Interviewer: The target is a DUF4440 domain-containing protein from Phyllobacterium, possibly just one domain of it.

Its sequence is: MNFFGSSISELLPFFVRSSVVSDSSSDVALWEMERGFWLSDAAYYTTFLAPDCIMVFPEPPGVLVGDEIIAALDKAPRWNKIEMQNQSLVSLDPHVAVLTYRATAQRGSEPAYEALCSSIYTHANSQWLLVHHQQTPLAVRPETANKPEGSEQWLEGKPTRGRSKSSKAG

The starting minibinder is: MKYKMTEKEKEEAKKTYRKMKKEDPELFEYLTEEDLLKELEKDWKGWKEMFPFLEAAVEVLAKRFKREKKKQ

Predicted complex (target, then binder):
Amino acid sequence: MNFFGSSISELLPFFVRSSVVSDSSSDVALWEMERGFWLSDAAYYTTFLAPDCIMVFPEPPGVLVGDEIIAALDKAPRWNKIEMQNQSLVSLDPHVAVLTYRATAQRGSEPAYEALCSSIYTHANSQWLLVHHQQTPLAVRPETANKPEGSEQWLEGKPTRGRSKSSKAG
Amino acid sequence: MKYKMTEKEKEEAKKTYRKMKKEDPELFEYLTEEDLLKELEKDWKGWKEMFPFLEAAVEVLAKRFKREKKKQ
Repeated sequence: MNFFGSSISELLPFFVRSSVVSDSSSDVALWEMERGFWLSDAAYYTTFLAPDCIMVFPEPPGVLVGDEIIAALDKAPRWNKIEMQNQSLVSLDPHVAVLTYRATAQRGSEPAYEALCSSIYTHANSQWLLVHHQQTPLAVRPETANKPEGSEQWLEGKPTRGRSKSSKAG
Repeated sequence: MKYKMTEKEKEEAKKTYRKMKKEDPELFEYLTEEDLLKELEKDWKGWKEMFPFLEAAVEVLAKRFKREKKKQ
């Protein structure tokens, strides 16, 4: 049987065993991979990004495809902290997974970046690869946007400054 | 309303474009210097926030223009 190539049919027992273990250990591995795409450098992307992966961001840059994604992060500082909340993984079949979550990312002294995110991974050649990622940025709350230096001042839809008053025992 | 590039920033973009095009002419087959400046000025603040290094923004735009032309 050669629909999948000869090496795949010889490995069926091991591949089936991996599929059965699937949800727990694959889930952990996929969430670790997702963290990697936030925190790691271009070498990580070269290893785990599918060749024609599509990423969708607000403009700019908008939609990036394939090696445009790697070019976009070349020499750039990466996020140095990522939190993922409301993580959900849906297995469409044994080799296709959809991840959704709320991201809170930080880098340098910039205000925290928040977005609703989705990613699609496909499994091929004993490896998961990222094939699609999209970020829907969320509005920054006034108190979380209370960072110093000069970025929030001209934005429309102005944050209300939360008062950071020290209270006194009184 | 519009995030204008300063003249210094425009000169830096032109110099970067010319250097990169000299190093890899095929990459810039479909992106002109004028196209580059037009794209960057659509939201210059956004480009600076997304791309700490100008070379990355220039390379992304050059690759995108090439990809978009190949769809014809």

Where do they meet?

Designer: The target offers a strand and loop surface around Phe57, Pro60, Pro61 and Val65, a helix bearing Asp67, Glu68, Ala71 and Ala72, and a loop through Pro77. The binder uses its third and fourth helices and nearby loops. All structures and binding effects here are computed, not measured.

Interviewer: The first step is p.Met50Leu. What happens?

Designer: Binder Met50, in the third helix, rests against target Phe57 and Pro61. The mutation is disfavored by the calculation. No reliable pose emerges, and leucine may fit this spot less well than flexible methionine.

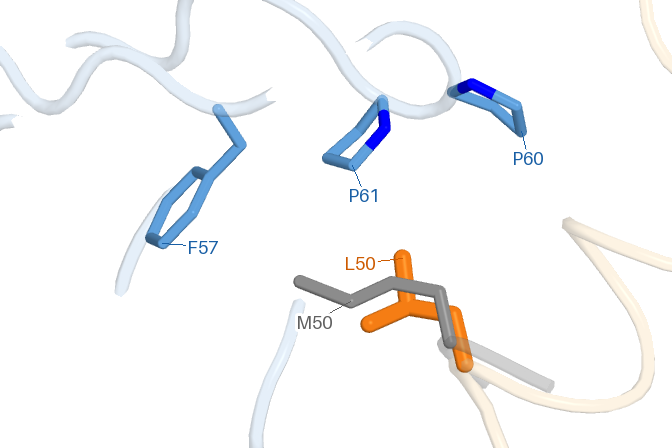
p.Met50Leu near target Phe57, Pro60 and Pro61, with the old side chain gray, the new one orange and target residues blue. Here and below, any dashes link polar atoms that lie close in one sampled model; only those that persist from model to model count as bonds in the text.

Interviewer: What about p.Phe51Lys?

Designer: This binder loop residue touches target Pro61 and Ala72. The modelled interaction gets weaker, and the placement becomes uncertain. A charge probably suits that nonpolar patch poorly.

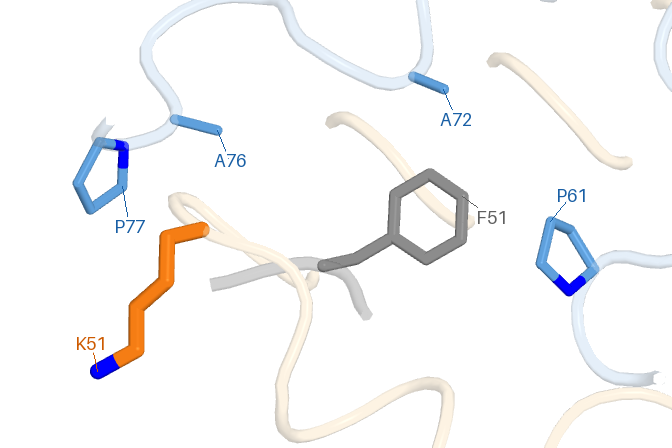
p.Phe51Lys near target Pro61 and Ala72.

Interviewer: And p.Phe51Gln with p.Tyr3His?

Designer: The same ring is replaced, along with a binder loop tyrosine lacking steady target contact. This is a poorer predicted binder, with no dependable pose. Losing the ring is the likelier cause, though it isn't isolated.

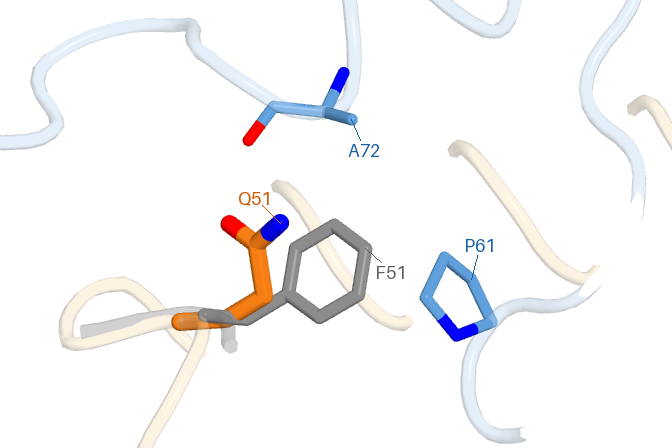
p.Phe51Gln near target Pro61 and Ala72.

Interviewer: Next come p.Asp43Glu and p.Glu59Asn.

Designer: Binder Asp43, in a loop, meets target Pro60; binder Glu59, in the fourth helix, meets target Ala71. Predicted binding is about unchanged, so neither mutation stays. In a shifted pose, Glu43 still touches Pro60, while Asn59 hydrogen-bonds to Ala71's backbone and reaches target Lys75. Those added contacts bring no evident gain.

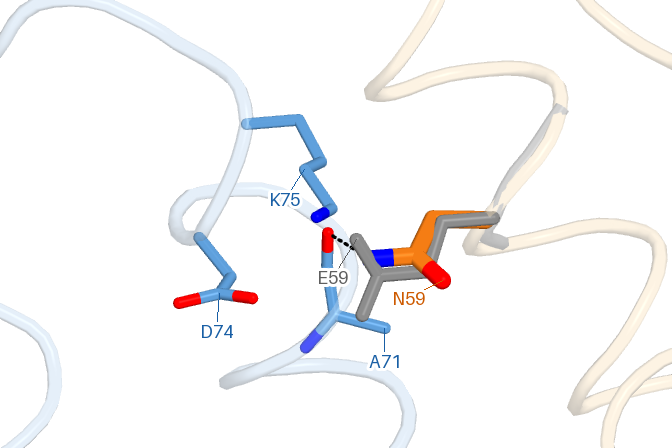
p.Glu59Asn near target Ala71 and Lys75.

Interviewer: How do p.Ala56Leu and p.Arg64Ala fare?

Designer: In the binder's fourth helix, Ala56 grazes target Ala71 and Ala72, and Arg64 hydrogen-bonds to the backbone of target Pro61 and Val63. The calculation disfavors the pair and gives no trustworthy pose. Alanine cannot make those bonds, and leucine may crowd the target's helix.

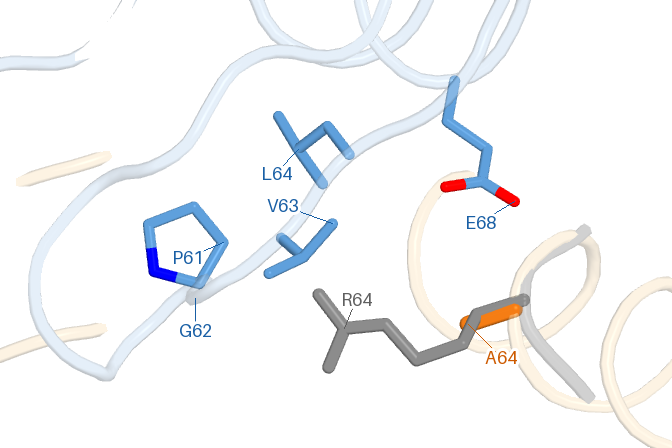
p.Arg64Ala near target Pro61 and Val63.

Interviewer: What of p.Phe51Val with p.Lys63Ser?

Designer: Besides the ring at 51, this replaces a fourth-helix lysine that lies against target Asp67, Glu68 and Ala71, forming a salt bridge with Asp67. The modelled interaction weakens, leaving the pose unresolved. Both replacements are smaller and probably cover less surface.

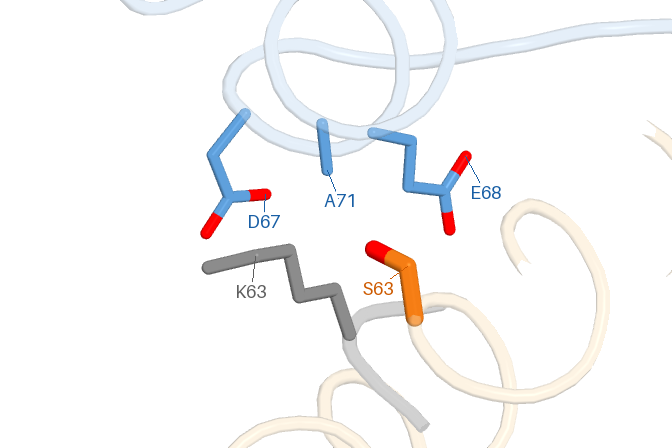
p.Lys63Ser near target Asp67, Glu68 and Ala71.

Interviewer: Then p.Phe53Glu and p.Val60Leu?

Designer: The binder's loop residue Phe53 contacts target Lys75 and Ala76, and its helical Val60 sits on target Ala71 and Ala72. The result is a poorer predicted binder without a clear placement. Glutamate sacrifices nonpolar surface, while leucine may be too bulky; either could matter.

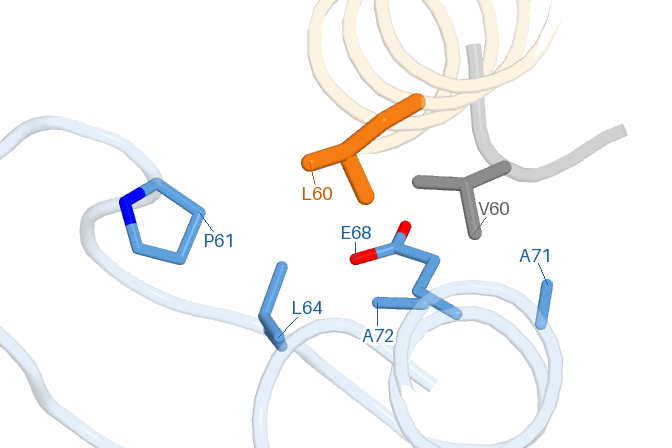
p.Val60Leu near target Ala71 and Ala72.

Interviewer: Suppose p.Phe53Trp comes with p.Arg67Leu.

Designer: The ring by Lys75 and Ala76 grows, and the binder loses a fourth-helix arginine that touches target Val65 and forms a salt bridge with target Glu68. This is disfavored by the calculation, and no convincing pose forms. The missing charge is one possible reason.

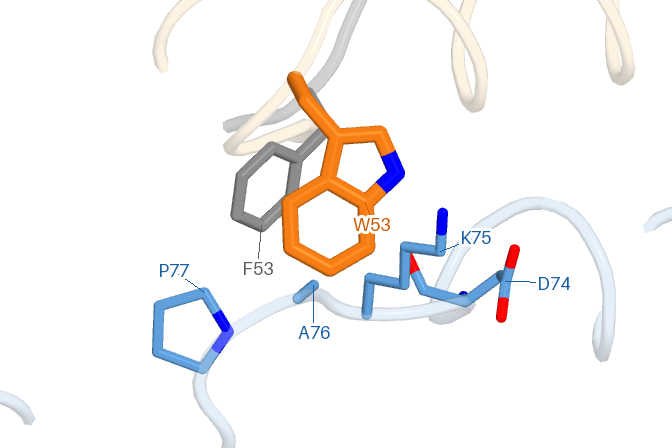
p.Phe53Trp near target Lys75 and Ala76.

Interviewer: And p.Glu59Met with p.Arg67Gly?

Designer: These replace the binder's glutamate by Ala71 and the same arginine. Again the modelled interaction gets weaker, with the docking uncertain. Glycine cannot pair with Glu68 and may also loosen the helix.

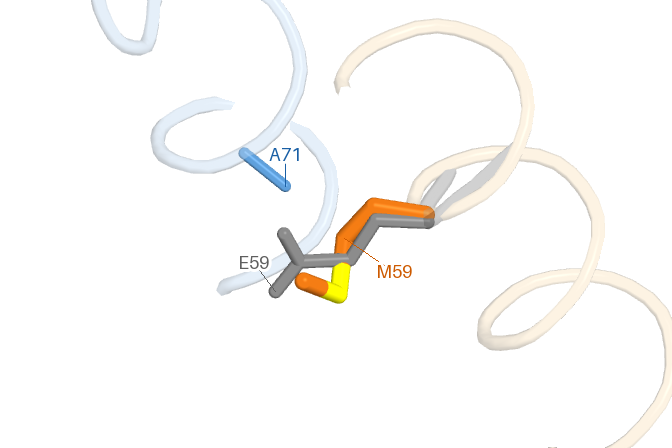
p.Glu59Met near target Ala71.

Interviewer: What does p.Arg67Ala do alone?

Designer: It trims away the side chain reaching target Val65 and Glu68. The calculation disfavors it and finds no reliable pose. Since alanine suits helices, this points to the arginine's charge and reach.

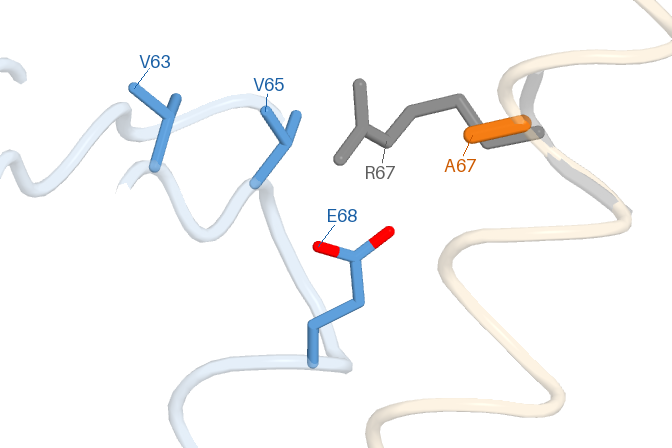
p.Arg67Ala near target Val65 and Glu68.

Interviewer: How about p.Tyr3Arg and p.Pro52Leu?

Designer: Binder Tyr3 has no lasting target contact, while binder Pro52, in the loop, lies against target Ala76 and Pro77. Together they make a poorer predicted binder. With the pose unresolved, contacts cannot explain why.

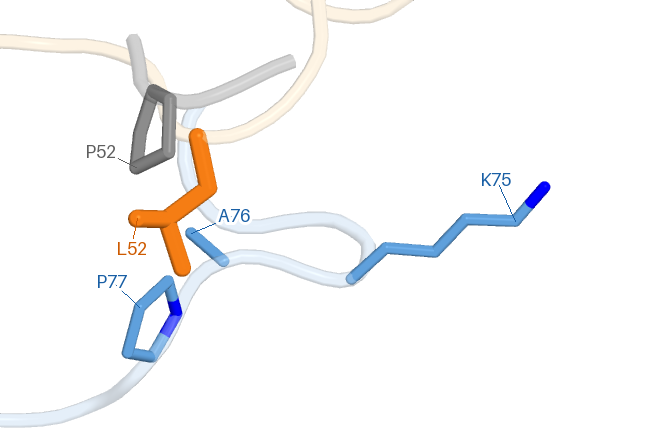
p.Pro52Leu near target Ala76 and Pro77.

Interviewer: Now p.Asp43Glu with p.Lys45Asn.

Designer: Binder Asp43 touches target Pro60; Lys45, in the binder's third helix, makes no steady contact. Predicted binding weakens, and no firm placement appears. Glu43 was tolerated in another pairing, so asparagine may be unsettling the helix.

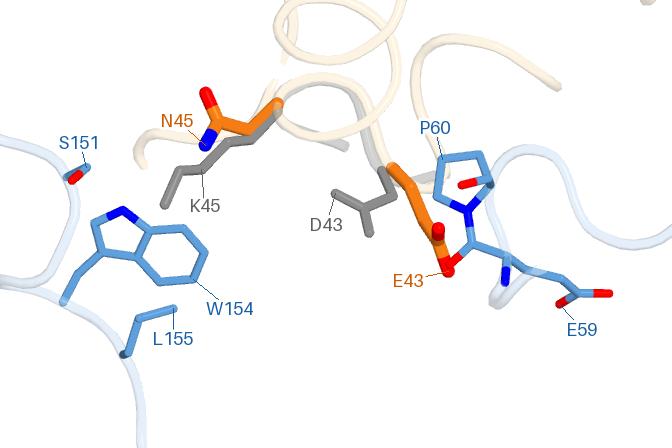
p.Asp43Glu and p.Lys45Asn, with target Glu59 and Pro60.

Interviewer: What follows from p.Met50Val?

Designer: This shortens the side chain on target Phe57 and Pro61. The modelled interaction is about as strong, and the starting sequence remains the working design. The pose shifts, with valine touching only Pro61. The contacts don't explain why it fares better than leucine.

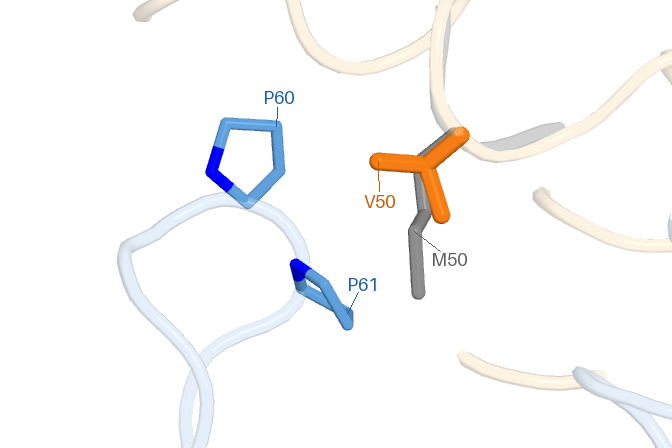
p.Met50Val near target Pro60 and Pro61.

Interviewer: And p.Met50Phe together with p.Phe53Ile?

Designer: That changes the same methionine and the ring against target Lys75 and Ala76. The pair is strongly favored by the calculation and enters the working design. Binder Phe50 keeps Phe57 and Pro61 and also reaches target Ser167 and Lys168, while Ile53 touches Lys75. An aromatic ring plausibly suits the phenylalanine and proline surface, but the mutations share the credit.

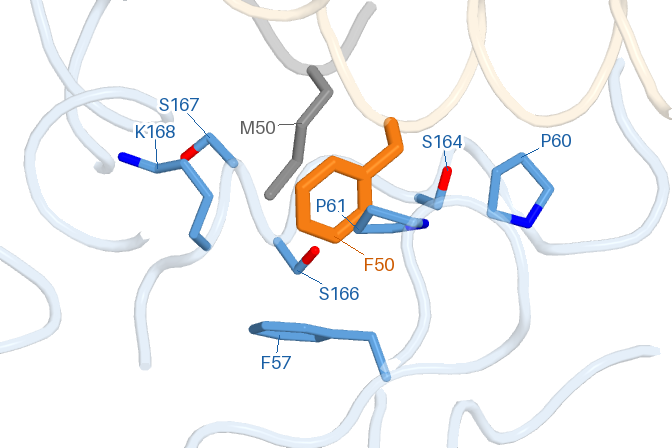
p.Met50Phe near target Phe57, Pro61, Ser167 and Lys168.

Interviewer: From there, p.Tyr30Gly and p.Phe50Ile?

Designer: Binder Tyr30 is a loop residue without steady target contact; Phe50 makes the contacts just described. This is a far poorer predicted binder, lacking a credible pose. Losing the ring at 50 may hurt, and glycine could destabilize the binder's fold.

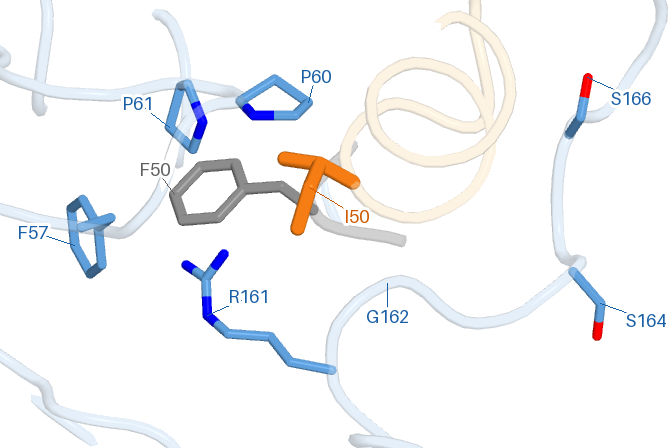
p.Phe50Ile near target Phe57 and Pro61.

Interviewer: What happens with p.Ala56Asn?

Designer: The binder's alanine only brushes target Ala71 and Ala72. The modelled interaction gets stronger, so the mutation is kept. The pose shifts, and Asn56 nestles against both alanines, hydrogen-bonding to their backbone and that of target Asp74. Binder Ile53 also gains target Ala76. The amide probably satisfies exposed backbone groups at the end of the target's helix.

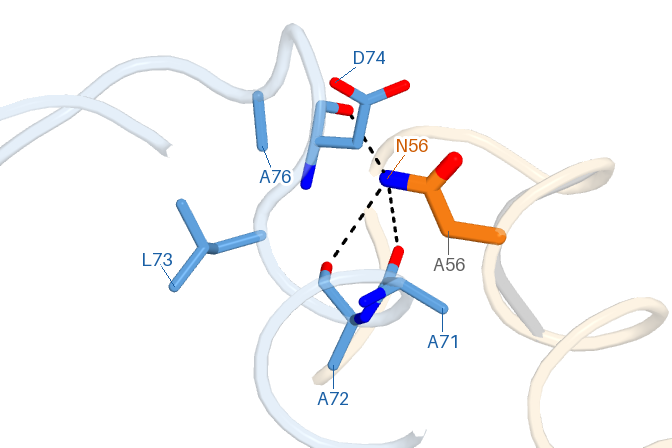
p.Ala56Asn near target Ala71, Ala72 and Asp74.

Interviewer: And p.Pro52Ile with p.Lys63Leu?

Designer: Binder Pro52 now just skims target Pro77, while Lys63 retains its contacts with Asp67, Glu68 and Ala71, salt bridge included. The calculation favors the pair, and both join the working design. With another shift, Ile52 lies against target Pro77 and Arg107, and Leu63 against Asp67 and Glu68. The lysine's salt bridge and Asn56's bond to Ala71 disappear. Better nonpolar packing may outweigh those losses, though neither mutation is isolated.

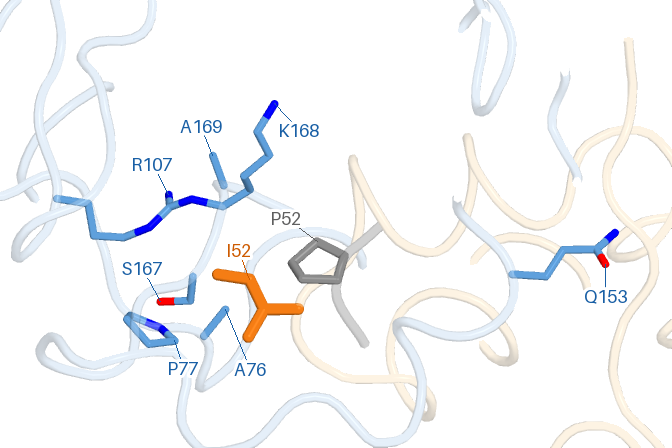
p.Pro52Ile near target Pro77 and Arg107.

Interviewer: What about p.Phe50Val in this background?

Designer: Here binder Phe50 rests on target Phe57 and Pro61. The modelled interaction weakens, so phenylalanine stays. The pose moves, and valine makes only glancing contact with target Pro60 and Pro61, suggesting that the larger ring covers this patch better.

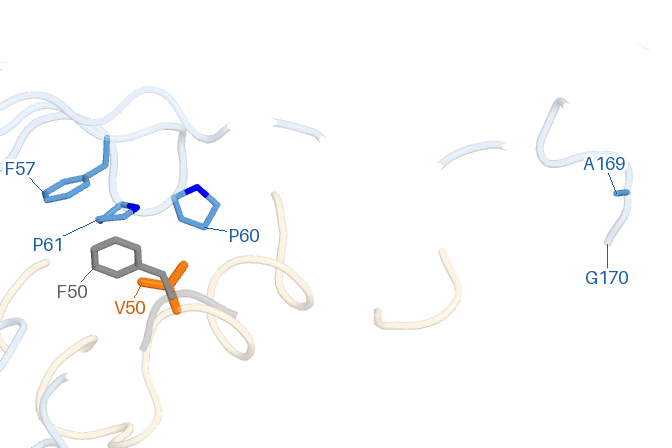
p.Phe50Val near target Phe57, Pro60 and Pro61.

Interviewer: Which design comes out best overall?

Designer: The one carrying p.Met50Phe, p.Pro52Ile, p.Phe53Ile, p.Ala56Asn and p.Lys63Leu. It is a far better predicted binder than the start, with a confidently modelled interface.

Its sequence is: MKYKMTEKEKEEAKKTYRKMKKEDPELFEYLTEEDLLKELEKDWKGWKEFFIILENAVEVLALRFKREKKKQ

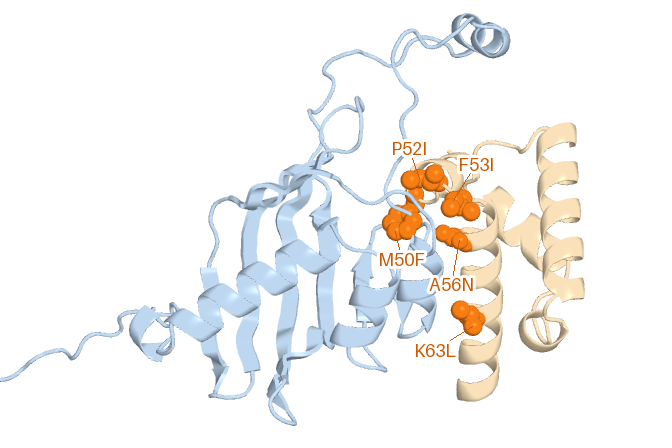
The final complex, with the target pale blue, the binder pale orange and side chains that differ from the start as orange spheres.

Interviewer: So what does this target want from a binder?

Designer: The predictions favor aromatic cover over target Phe57, Pro60 and Pro61, supplied by binder Trp47, Phe50 and Phe51, although Trp47 is never varied. They favor isoleucines at binder positions 52 and 53 along the target's Lys75 to Pro77 loop, each supported only as part of a pair.

Against the target's helix, they favor Asn56 for backbone hydrogen bonds and Arg67 for its salt bridge to Glu68. Compact Val60 and backbone-binding Arg64 look worth keeping, on evidence from paired mutations, and position 63 can manage with leucine instead of a charge.

The calculations argue against lysine at 51, and probably other polar or small residues there, against trading the ring at 50 for a branched aliphatic side chain, and against removing Arg67.